A tryptophan on a strand of bacterial L-ectoine synthase marked the site, offering a broad ring for a binder to lean against. The binder was a nanobody of 122 residues. All structures and effects described here came from computational prediction, and none was measured.

Target sequence: MIVREVSEVEGTRSDASGDGWRSRRLLTRADGMGFTITDTTLRPGMEADLWYRNHLEACYCLEGEMQVEDLETGQVHRVGPGTLYALDRHDRHRVRVLAPTRLICVFAPALGGDETHDEHGGYPRAGP

Starting nanobody: QVQLVESGGGSVQPGGSLRLSCVVSGYLSSVYEAGWFRQVPGKGLEWVSGINVKSGSTYYADSVKGRFTISQDNAKNTVYLQMNSLKPEDTAMYYCAASEEYVIYFIDFEYWGKGTQVTVSS

Predicted starting complex, target first:
């Protein structure tokens, strides 16, 4: 059984940020669940084009407001609290953030990479 | 599988320059995105710079714009980060990252190097 508070992730390698975004990985590939869960926050004005060719992604909005555009059809969906969207066909999409937004995102199979080193810059062995 | 090896870290005075290198195993052209993150002990990873390997488009965090330049050399399978006008705030472990996914700016790089330390002492 894994029990993890978001505070345990903060300040570690599983807590990544850039201009206008922060992603805290609550479940990682190393946890062996077969999927990744992130707690992602986005600031208003953030726009990004995304295409996960090797992972299915589903995102559930806890707070905020954003638009998700299907780049194949041009259809735009409004996403607010209680809305889930899923890229069930590896959909190319554009995100446009309208208000401070918090998402829980699931990726299957799990996203890689964080098991290849530790938070102190050591050299952990790669593993399943 | 993609493996990444960083080099070029070291100690410099404020205002100095360093160039970081990241050698990508196999072919650099096998990835869509490459970039640099940095980490101060006890803090999370901070995105620094990225490059779309296919198009050559480059991206920078506001904190490094005008001072850092990311580039690639496909013949050497290497991504570089030229760091000029270094400040004490740039002191961190710098990690190279890469993804086979098309992801502009951020979030979920699949492959990471072991890191190279940059220290800017005042």

Numbering runs sequentially along each chain, without an antibody scheme. At the start, the nanobody's framework paired backbones with target D15 and S17, while its CDR3 loop reached that tryptophan, W21, and the target stretch from L50 to H55. Each step mutated the incumbent, the best nanobody so far.

## Step 1: E101L and Y102T

Put simply, E101L with Y102T made the nanobody stick far less tightly in the prediction. Binder E101 had hydrogen-bonded to the backbone of target R53 and N54, which leucine's side chain cannot do, and binder Y102 had rested against target W51. No reliable pose emerged, so neither loss could be singled out.

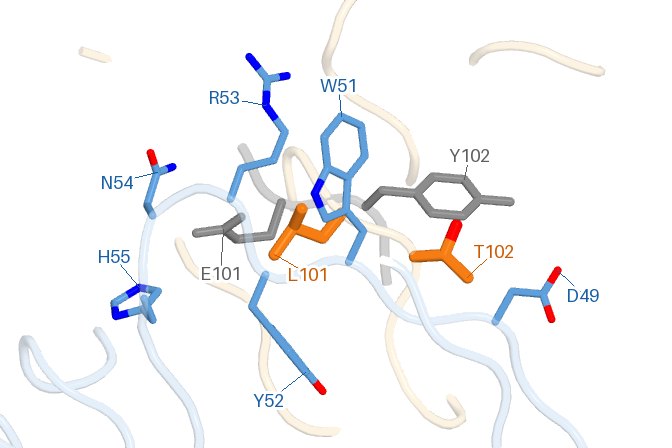
E101L and Y102T near target W51 to H55, with old side chains gray, new ones orange and target residues blue. Only one of the repeated predictions is pictured each time, with dashes for its possible hydrogen bonds; a bond that most other predictions lack is treated as absent in the text.

## Step 2: E100S and V103A

When E100S and V103A were introduced, the predicted complex was about as tight as before. Binder S100 kept the backbone bond to target R53 and added a hydrogen bond to N54, while A103 gave up valine's packing against target L50 and Y52. Gain and loss may have cancelled, and the incumbent stayed.

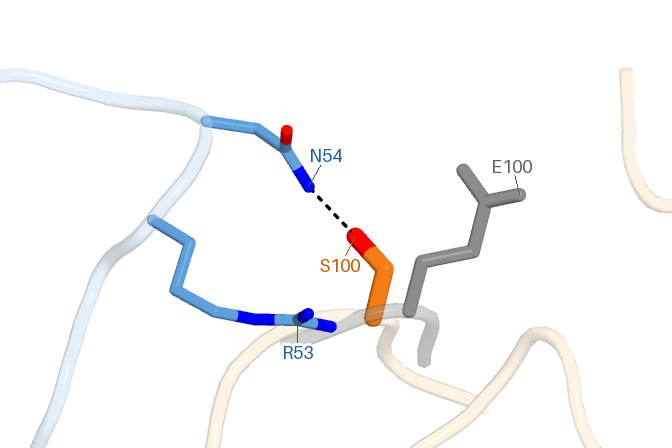
E100S beside target R53 and N54.

## Step 3: Y105A and D108E

The Y105A, D108E variant was predicted to associate about as readily as the incumbent. Binder A105 formed a backbone bond to target W21, which tyrosine had only grazed. The longer E108 kept the salt bridge to target R25 and reached S23, Y52 and F107. These added contacts brought no evident benefit, and neither mutation was kept.

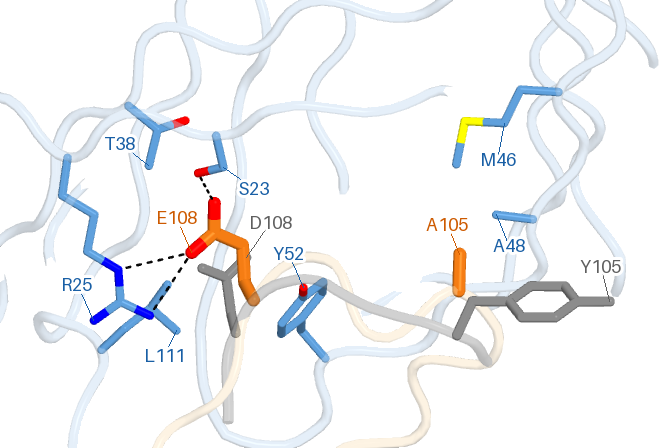
D108E and Y105A with target S23, R25, A48 and Y52.

## Step 4: E101K and V103T

Predicted binding by the E101K, V103T variant trailed the incumbent's by far, with no trustworthy pose. Lysine reversed the charge facing the backbone of target R53 and N54, and threonine brought a hydroxyl toward target L50. Either could have been harmful.

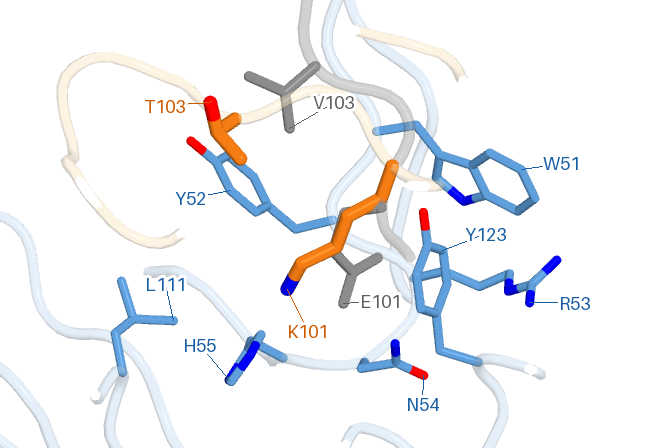
E101K and V103T near target W51 to H55.

## Step 5: F106L and I107R

F106L with I107R made the modelled grip far looser, and the pose shifted. Binder L106 still met target W21 and L50 but lost A48. R107 abandoned W21 for a salt bridge with target E57, which apparently could not replace the hydrophobic packing.

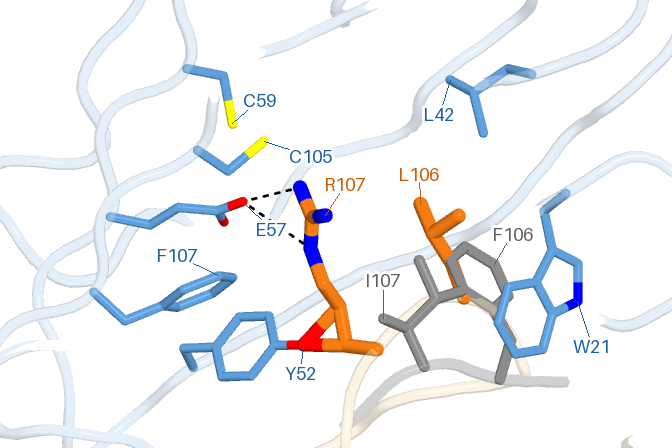
F106L and I107R with target W21, Y52 and E57.

## Step 6: Y32F and E101W

With Y32F and E101W introduced, the predicted complex was far weaker and its pose uncertain. In CDR1, Y32F removed the hydroxyl from a residue that had hydrogen-bonded to target R53. E101W put a bulky ring in place of the carboxylate, probably a poor match for that polar loop.

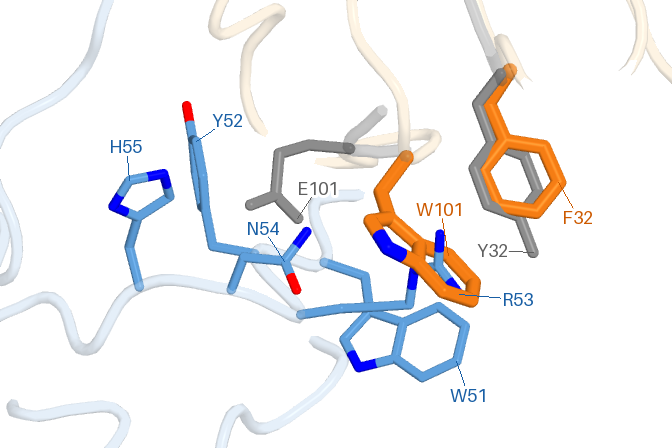
E101W and Y32F near target W51 to H55, with the variant laid onto the earlier pose.

## Step 7: Y32T, E101H and D108Y

The Y32T, E101H, D108Y variant was predicted to associate less readily than the incumbent. Binder T32 still bonded to target R53 but no longer packed against it, and H101 retained only contact with target Y52. Y108 traded the salt bridge to target R25 for hydrogen bonds to T38 and T40. Plausibly, the losses along the loop outweighed that gain.

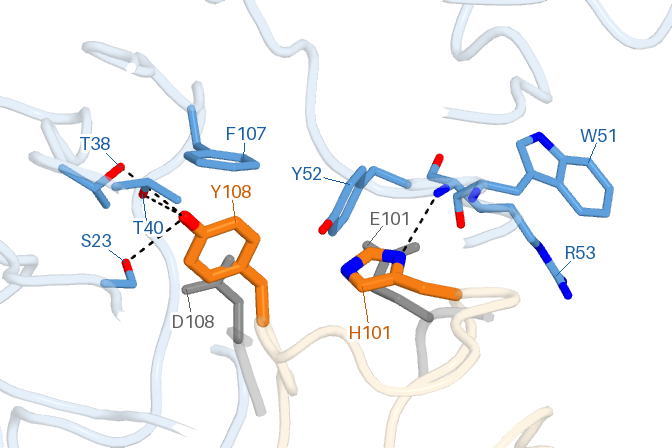
D108Y and E101H with target T38, T40, Y52 and R53.

## Step 8: V103A, Y105P and D108H

Predicted binding by the V103A, Y105P, D108H variant surpassed the incumbent's, and all three were carried forward. Binder P105 nestled against target W21, M46 and A48, where tyrosine had made little contact. H108 lay against target Y52, F107 and L111 without the R25 salt bridge, and A103 kept Y52 but lost L50. The snug rings may have helped, though none was tested alone.

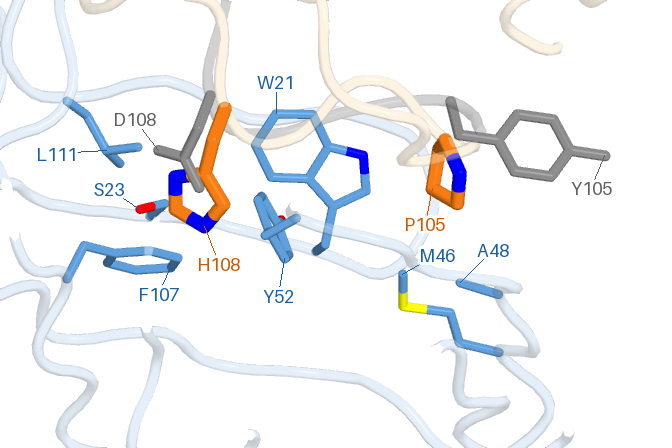
D108H and Y105P with target W21, M46, A48, Y52 and F107.

## Step 9: I107L and F109Q

Put simply, I107L with F109Q left the nanobody far less sticky in the prediction, with no dependable pose. Leucine moved the branch of a side chain resting on target W21. Glutamine replaced a phenylalanine that only brushed target R25, G112 and G113, so the old contacts hardly explained a drop this large.

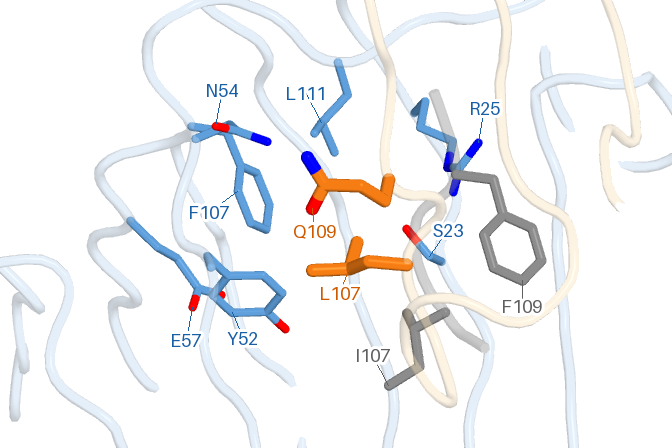
I107L and F109Q near target S23, R25, Y52 and F107.

## Step 10: S30G and F109R

When S30G and F109R were introduced, the predicted complex was far weaker and again could not be placed reliably. Binder S30 had only skimmed target R53. With both glutamine and arginine faring badly at binder position 109, a hydrophobic side chain may have been needed there, perhaps to support CDR3 itself.

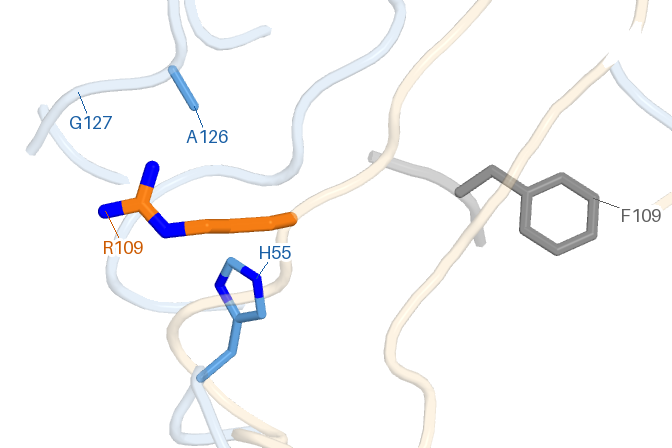
F109R near target H55, A126 and G127, with the variant laid onto the earlier pose.

## Step 11: E101L and I104M

The E101L, I104M variant was expected to associate less readily than the incumbent. Binder M104 gained backbone pairing with target D49, but L101 touched only target Y52, and the bonds to R53 and N54 vanished. That pointed again to the value of an acid at position 101.

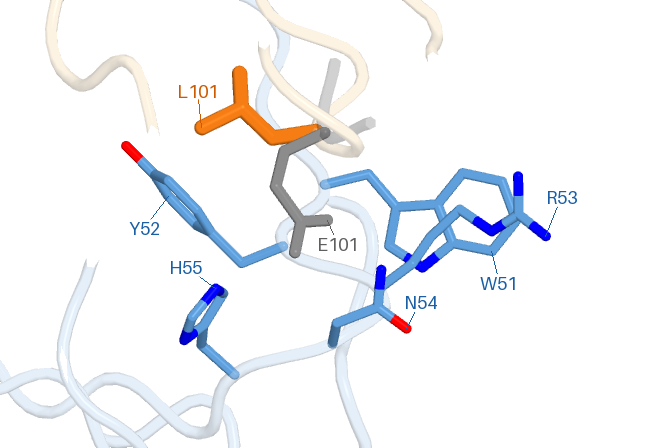
E101L beside target W51 to H55.

## Step 12: E100S and F109M

Predicted binding by the E100S, F109M variant exceeded the incumbent's, and both were kept. Binder S100 again hydrogen-bonded to target N54, and M109, still hydrophobic, made a backbone bond to target R25. Binder I104 also paired with target D49, and H108 bonded to target S23. Since E100S had been part of a neutral pair in step 2, methionine or the changed background may have mattered.

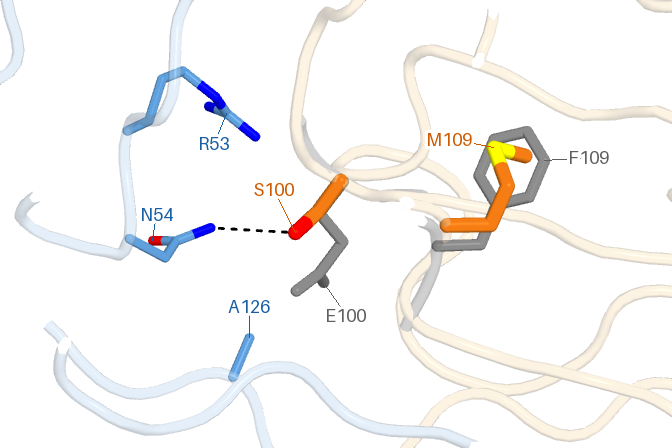
E100S and F109M with target R53, N54 and A126.

## Step 13: S30A, I107L and Y111D

Together, S30A, I107L and Y111D loosened the predicted hold. Binder L107 kept target W21 but lost M46, D111 gave up tyrosine's packing against target P124, and A30 lost a faint touch on target R53. Reduced nonpolar contact was a likely cause.

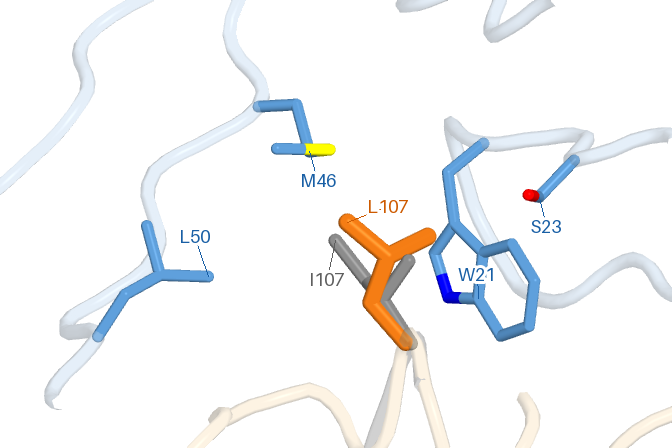
I107L with target W21, S23, M46 and L50.

## Step 14: A103D and F106V

With A103D and F106V in place, the modelled complex was weaker. Binder D103 gained a hydrogen bond to target Y52, and V106 grazed target W21 as phenylalanine by then did. The contacts left the decline unexplained, although a charge near target D49 and L50 could have been costly.

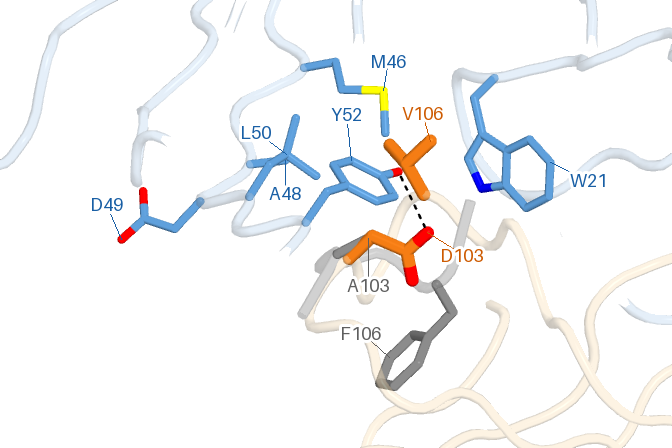
A103D and F106V with target W21, D49, L50 and Y52.

## Step 15: Y32G and Y111H

The Y32G, Y111H variant was predicted to associate less readily than the incumbent. Binder G32 lost target R53, H111 lost target P124, and E101 lost its hydrogen bond to target H55. New framework contacts with target G11 and R13 apparently did not make up for the missing tyrosines.

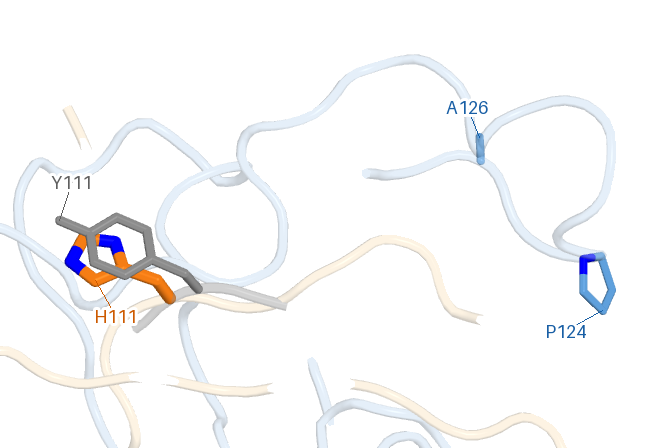
Y111H near target P124 and A126.

## Step 16: E33V and E101D

Predicted binding by the E33V, E101D variant surpassed the incumbent's, and both were carried forward. The shorter D101 still bonded to target H55 and the backbone of R53 and N54. Binder H108 gained hydrogen bonds to target T38 and T40, and binder D62 no longer sat near the like-charged target D19. Position 33 had no steady target contact either way, so any effect there was probably indirect.

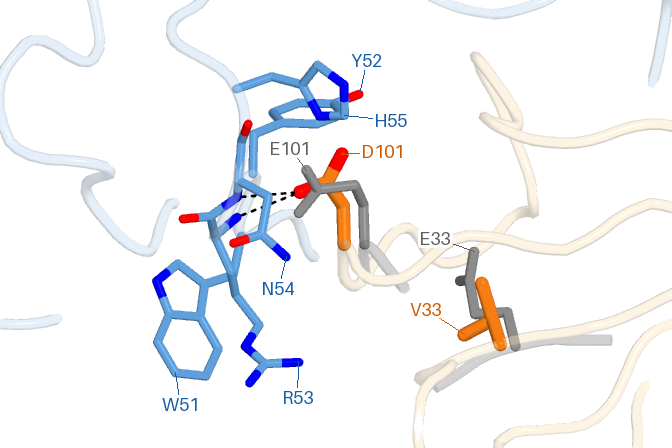
E101D and E33V near target W51 to H55.

## Step 17: S100G and D101E

Put simply, S100G with D101E left predicted binding about as it was, and the incumbent stayed. Binder G100 kept the backbone bond to target R53 but lost N54, while E101 held the loop's backbone. Binder H108 lost target T38 and T40. Either acid therefore seemed to serve, and those threonine bonds looked dispensable.

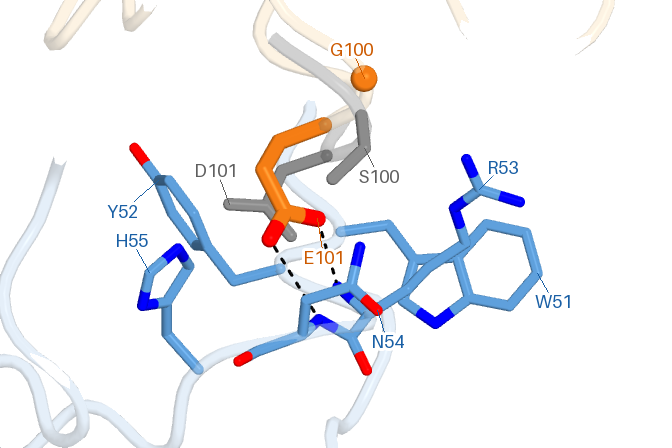
D101E and S100G beside target W51 to H55.

## What the target wanted

The best design came from step 16 and carried E33V, E100S, E101D, V103A, Y105P, D108H and F109M. Its predicted binding was far better than the start's, with a confidently modelled interface.

Final nanobody: QVQLVESGGGSVQPGGSLRLSCVVSGYLSSVYVAGWFRQVPGKGLEWVSGINVKSGSTYYADSVKGRFTISQDNAKNTVYLQMNSLKPEDTAMYYCAASSDYAIPFIHMEYWGKGTQVTVSS

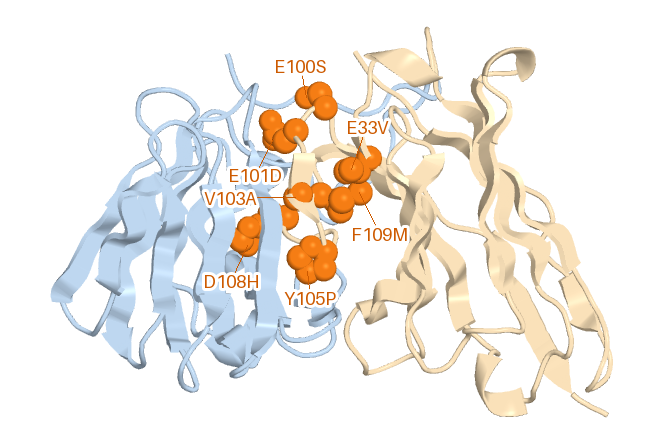
The whole final complex, with the target pale blue, the binder pale orange and side chains changed from the start as orange spheres.

The predictions favored an acid, aspartate or glutamate, at binder position 101, bonded to the backbone of target R53 and N54. Around target W21, they favored compact nonpolar residues, P105 and I107. H108 suited the surface formed by target S23, F107 and L111, without needing a salt bridge to R25, and position 109 appeared to need a hydrophobic residue such as methionine. Backbone pairing completed the interface, joining binder L45 and W47 to target D15 and S17, and binder Y102 and I104 to target W51 and D49.

Because mutations always came in groups, these preferences remained inferences. The predictions argued against losing the acid at binder 101, placing glutamine or arginine at 109, and replacing Y32, F106, I107 or Y111, even when the variant gained a polar contact.